# Side-chain replacements in an antibody Fv against a Mycoplasma helix-turn-helix protein

The target was a sigma factor-like helix-turn-helix DNA-binding protein from an unclassified Mycoplasma.

Target sequence: MKKNPLNEREKWLVYYDRYEHFLTQAQKQTFHLYYLEDLTLQEVADVLATTRQAVSDTLKKARQKLSSVAAKLRG

Starting Fv, numbered sequentially along each chain: VH: QVQLVQSGAEVKKPGSSVKVSCKASGYTFALNPAHWVRQAPGQGLEWMGWIVAINGRTQYNEKFKGRVTITADKSTSTAYMELSSLRSEDTAVYYCARFGGRRGYWGQGTTVTVSS VL: DIQMTQSPSSLSASVGDRVTITCKASQNVDSDLAWYQQKPGKAPKSLISSATSLDSGVPSRFSGSGSGTDFTLTISSLQPEDFATYFCQQDYSSPTTFGQGTKVEIK

All structures and effects on binding described here were computed predictions, not measurements.

## 1. H:R98F

The replacement H:R98F probably left the Fv binding the target far less tightly. (H: and L: mark the binder's heavy and light chains, and unprefixed residues are the target's.) At the base of CDR-H3, H:R98 had donated a hydrogen bond to the backbone of E37. Phenylalanine could not make that bond, and it also removed a positive charge near an acidic stretch of the target. Either loss may have mattered, but the modelled complex was too uncertain to show what the ring did. The starting Fv remained the running best.

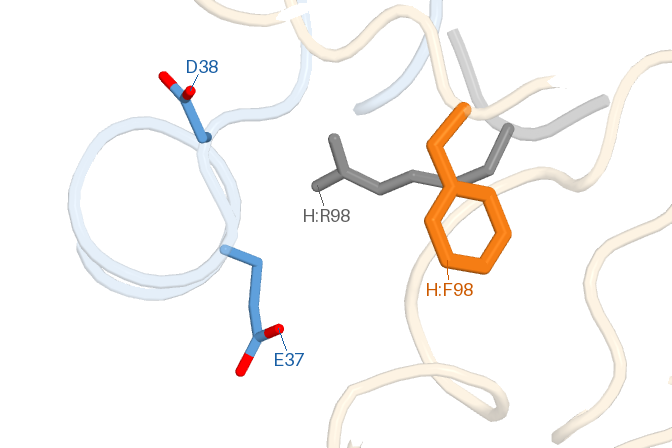
H:R98F near target E37 and D38, with the old side chain in gray, the new one in orange and the target's residues in blue. The close-ups each come from a single predicted structure, whose polar contacts are dashed; the description keeps to bonds found in a majority of the models.

## 2. L:D91E

Applied to the running best, L:D91E was predicted to be roughly binding-neutral. The aspartate, in CDR-L3, lay against T40 with its carboxylate close to that of E43. Glutamate added a methylene but kept both the T40 contact and the pairing of like charges, which plausibly explained the tie. The aspartate stayed.

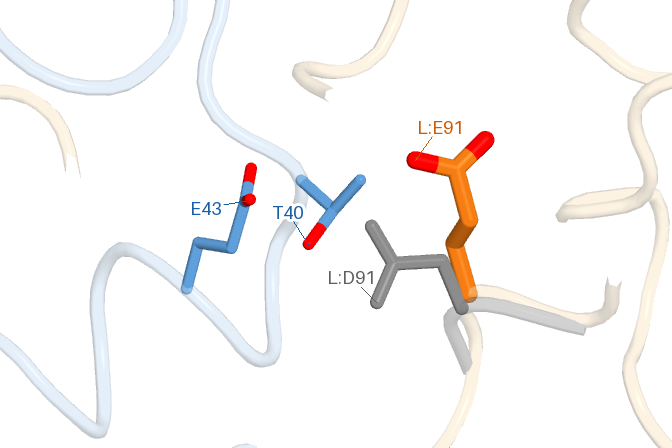
L:D91E beside target T40 and E43.

## 3. H:G101Q

Against the running best, H:G101Q likely won on binding. The glycine in CDR-H3 had offered only a main-chain hydrogen bond to the backbone of D38. Glutamine kept it, laid its side chain along Y34, D38, L39 and T40, and hydrogen-bonded to the backbones of Y34 and L39. A flexible arm ending in a neutral amide seemed well suited to the exposed main chain where a target helix gives way to a loop.

H:H35 and the backbone of H:G100 both lost their hydrogen bonds to E43, but the new contacts apparently outweighed that cost. H:Q101 was carried forward.

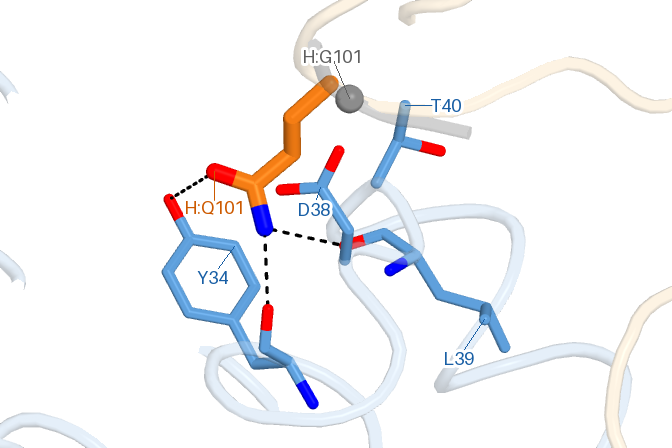
H:G101Q with target Y34, D38, L39 and T40.

## 4. H:L31T

The computed binding call for H:L31T was a loss. In CDR-H1, the leucine had rested against both L33 and E37 on a target helix, whereas threonine reached only L33. The shorter, more polar side chain presumably covered too little of that surface, and its hydroxyl found no target partner in return. The leucine was retained.

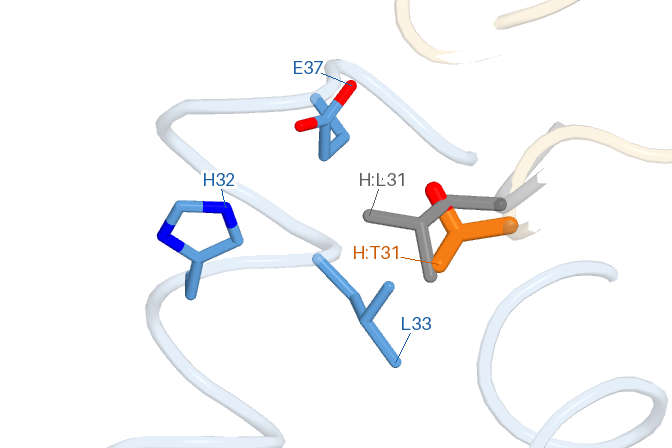
H:L31T near target H32, L33 and E37.

## 5. H:N32K

Grafting H:N32K onto the running best left its predicted grip on the target about the same. This CDR-H1 asparagine had hydrogen-bonded to E37. Lysine instead bonded to the backbone of E37 and lay against E37 and L39, while H:R98 lost its own bond to that backbone.

A positive charge beside a glutamate might have been expected to help, but no salt bridge appeared. The lysine seemed mostly to take over the arginine's job, and it was not adopted.

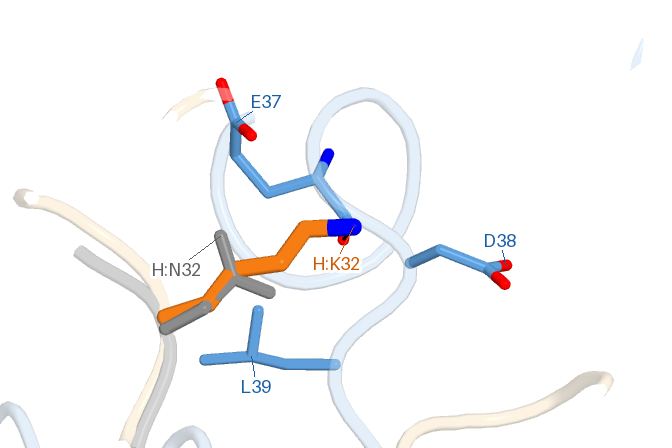
H:N32K with target E37, D38 and L39.

## 6. H:H35Y

H:H35Y probably left the Fv binding the target more tightly. Since the arrival of H:Q101, this CDR-H1 histidine had only grazed E43. Tyrosine made real contact with the glutamate and restored a hydrogen bond to it. Its longer reach likely bridged a gap that the imidazole no longer spanned, and a phenolic hydroxyl is a good donor to a carboxylate. H:Y35 joined H:Q101 in the running best.

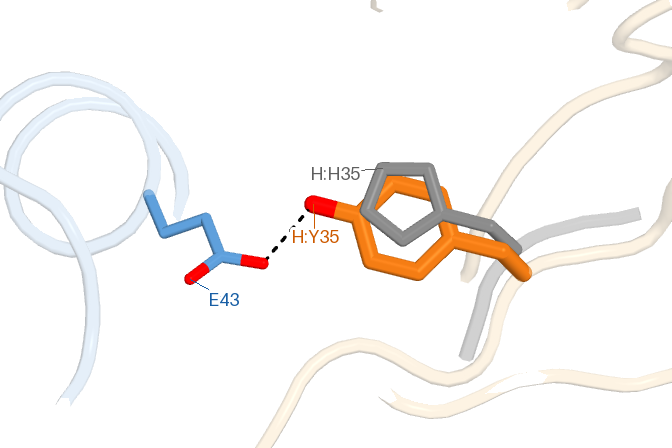
H:H35Y next to target E43.

## 7. L:L33F

Applied to the running best, L:L33F was essentially binding-neutral in the prediction. Neither leucine nor phenylalanine at this CDR-L1 position made persistent contact with the target. Although the neighbouring L:D32 formed a salt bridge with R52, the extra bulk at L:33 apparently had little bearing on the interface. The leucine stayed.

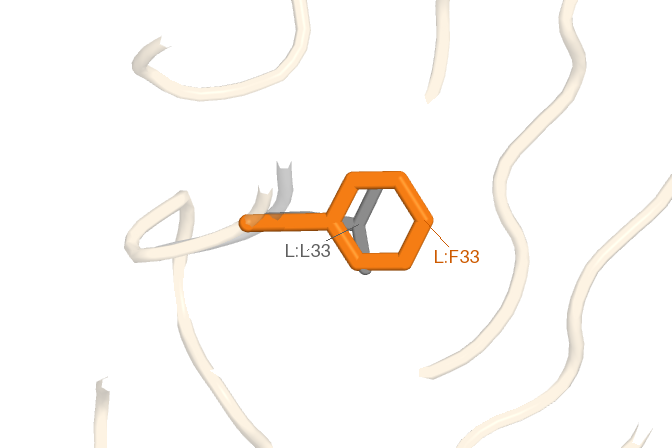
L:L33F, with no target residue close enough to be drawn.

## 8. H:A30S

Against the running best, H:A30S likely tied on binding. The alanine sat in CDR-H1 between H:T28 and H:L31, both of which engaged E37, yet it had no lasting target contact of its own. Serine had none either, so its hydroxyl presumably had nothing to contribute. The replacement was not kept.

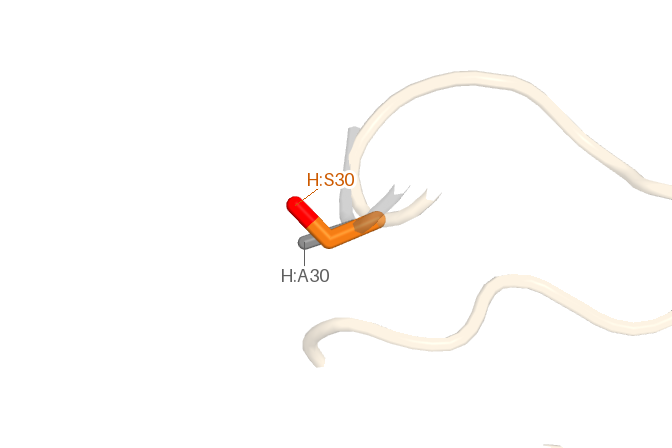
H:A30S, shown without target residues because none lay near enough.

## 9. L:D91L

The predicted binding call for L:D91L was a gain. The aspartate had been resting against T40; with leucine in its place, the main chain of L:91 hydrogen-bonded to T40. Elsewhere, the backbone of H:G100 recovered its bond to E43, while H:P33 lost contact with that glutamate.

Because the new bonds came from main-chain atoms, the leucine probably acted indirectly, by letting the loops settle differently. Shedding a negative charge near E43 would also fit the earlier tie with glutamate, although the aspartate no longer made a close approach to E43 in the running best. L:L91 was carried forward.

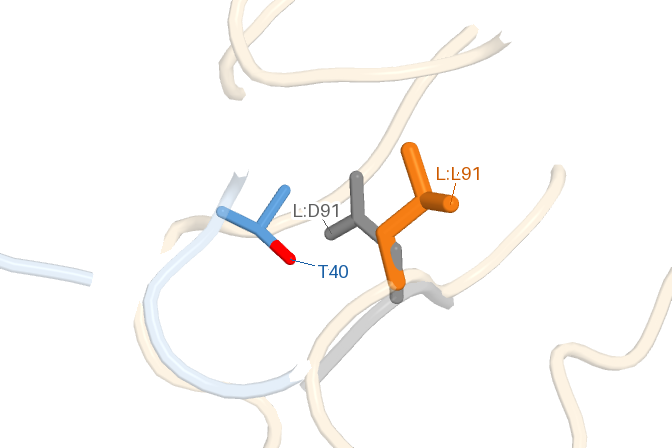
L:D91L beside target T40.

## 10. H:P33E

Grafting H:P33E onto the running best greatly loosened its modelled grip on the target. The CDR-H1 proline had sat against a hydrophobic patch formed by L39 and V47. Glutamate abandoned that patch and pressed against E43 and D46, both negatively charged like itself, and the H:G100 bond to E43 disappeared.

Trading nonpolar contact for charge repulsion was the likely cause, perhaps compounded by losing proline's restraint on the loop. The proline remained.

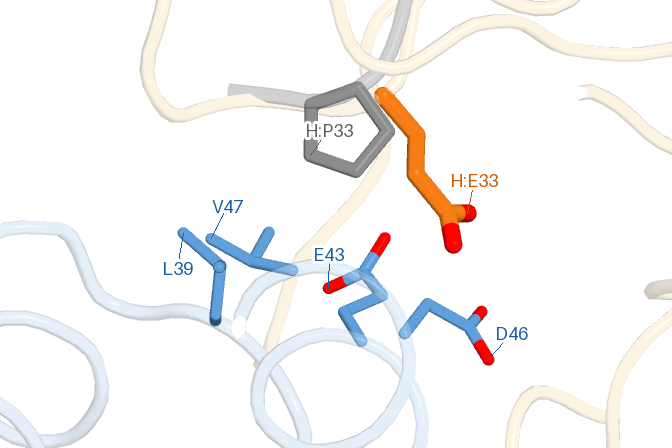
H:P33E among target L39, E43, D46 and V47.

## 11. H:N32D

H:N32D probably left the Fv binding the target about as tightly as before. Asparagine had hydrogen-bonded to E37 and touched L39. Aspartate touched both residues but gave up the bond and placed a negative charge near E37, while H:L31 lost contact with L33.

These changes looked unfavorable, and the contacts did not explain the tie. Together with the lysine result, it suggested that the asparagine's hydrogen bond was dispensable. H:N32 was left in place.

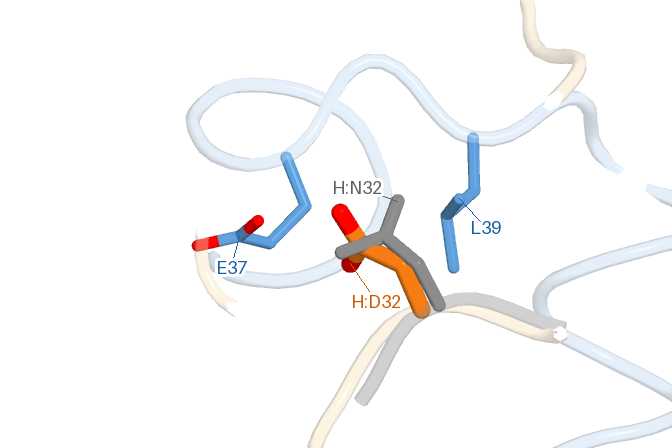
H:N32D near target E37 and L39.

## 12. H:N32E

Applied to the running best, H:N32E was predicted to disfavor binding. Like aspartate, glutamate touched E37 and L39, replaced the asparagine's hydrogen bond with a like-charge pairing, and cost H:L31 its contact with L33.

The contacts therefore did not distinguish the two acids. Charge alone seemed insufficient as an explanation, since aspartate had tied, and so did length alone, since lysine had too. Possibly the combination mattered, with the longer acid holding its carboxylate more awkwardly against E37. The asparagine was again retained.

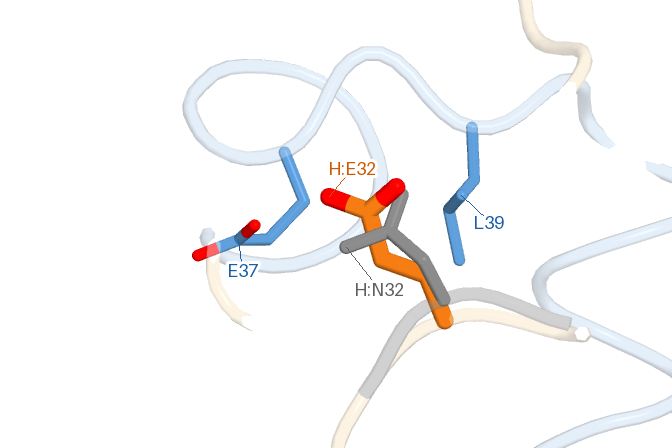
H:N32E near target E37 and L39.

## 13. L:S93R

Against the running best, L:S93R likely came out even on binding. The CDR-L3 serine only brushed Q42, and arginine did no more despite its length. It reached none of the target's acidic residues, so its charge probably went unused at the rim of the interface. The serine stayed.

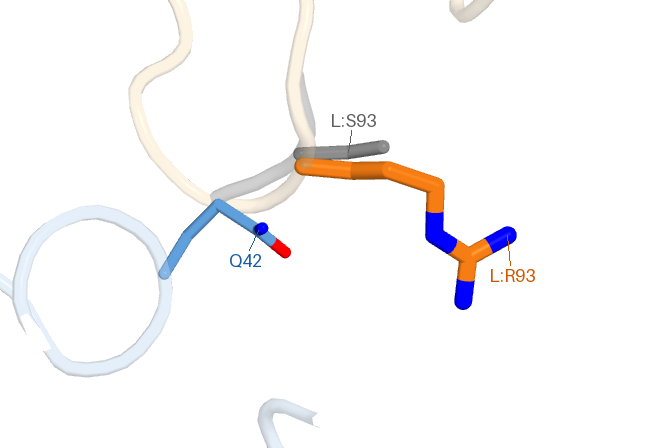
L:S93R beside target Q42.

## 14. H:V52L

The modelled binding call for H:V52L was a large loss. Both valine and leucine at this CDR-H2 position contacted V47, but with leucine the nearby H:N55 lost its hydrogen bond to the V47 backbone. The longer, differently branched side chain may have held the loop away from the end of the target helix. That suggested a snug site where shape mattered as well as hydrophobicity, and the valine was kept.

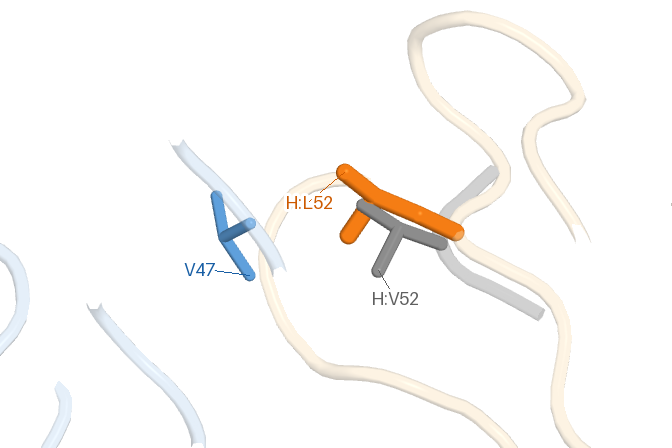
H:V52L against target V47.

## 15. H:Q101Y

Grafting H:Q101Y onto the running best weakened its predicted hold on the target. Tyrosine preserved the main-chain bond to D38, but its side chain lay against R9 and D38. Gone were the glutamine's hydrogen bonds to the Y34 and L39 backbones and its contacts with Y34, L39 and T40. The advantage of glutamine over glycine thus seemed to come from a well-placed amide, which a rigid ring could not mimic. H:Q101 remained.

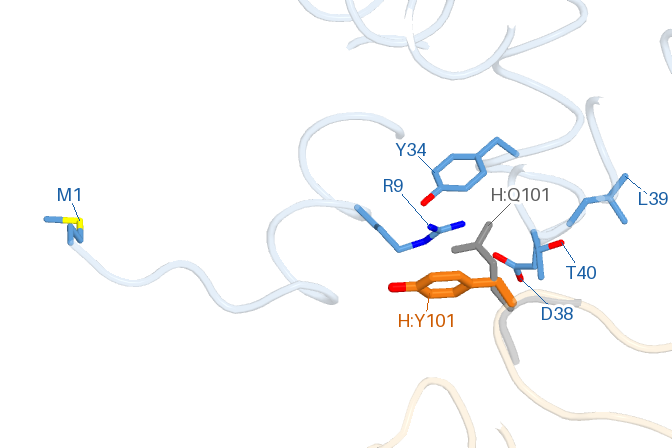
H:Q101Y with target M1, R9, Y34, D38, L39 and T40.

## The best design and what the target wanted

The overall best design combined H:G101Q, H:H35Y and L:D91L. It had a confidently modelled interface and was predicted to bind far better than the starting Fv.

Final Fv: VH: QVQLVQSGAEVKKPGSSVKVSCKASGYTFALNPAYWVRQAPGQGLEWMGWIVAINGRTQYNEKFKGRVTITADKSTSTAYMELSSLRSEDTAVYYCARFGQRRGYWGQGTTVTVSS VL: DIQMTQSPSSLSASVGDRVTITCKASQNVDSDLAWYQQKPGKAPKSLISSATSLDSGVPSRFSGSGSGTDFTLTISSLQPEDFATYFCQQLYSSPTTFGQGTKVEIK

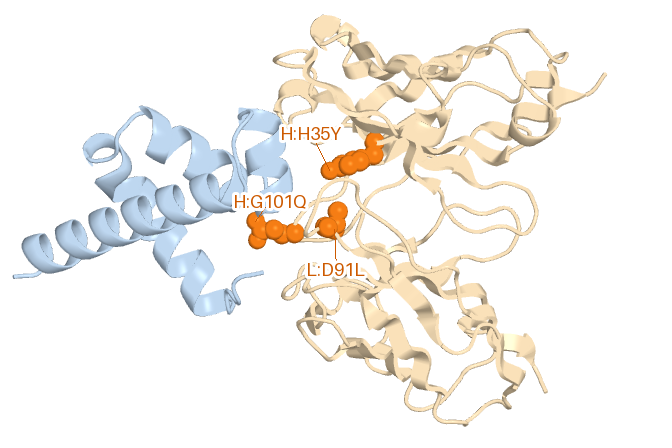
The whole final complex, with the target in pale blue, the binder in pale orange and the side chains that differ from the start as orange spheres.

The predictions favored hydrogen-bond donors facing the target's acidic residues and exposed backbone: glutamine at H:101 for the main chain of Y34 and L39, tyrosine at H:35 for E43, and arginine at H:98 for the backbone of E37. At L:91, beside T40, uncharged leucine was preferred to an acid.

They also favored closely fitted nonpolar side chains, with leucine at H:31 against L33 and E37, proline at H:33 over L39 and V47, and valine at H:52 against V47. Other contacts persisted but were never tested by replacement, including H:W50 and H:R57 at D46, the H:R102 salt bridge to D38, and the salt bridges from L:D30 and L:D32 to R52.

The replacements to avoid, by these predictions, were above all phenylalanine at H:98, glutamate at H:33 and leucine at H:52, followed by threonine at H:31, glutamate at H:32 and tyrosine at H:101. H:32 otherwise tolerated lysine or aspartate, while the replacements at H:30, L:33 and L:93, which made little or no contact with the target, offered no predicted benefit.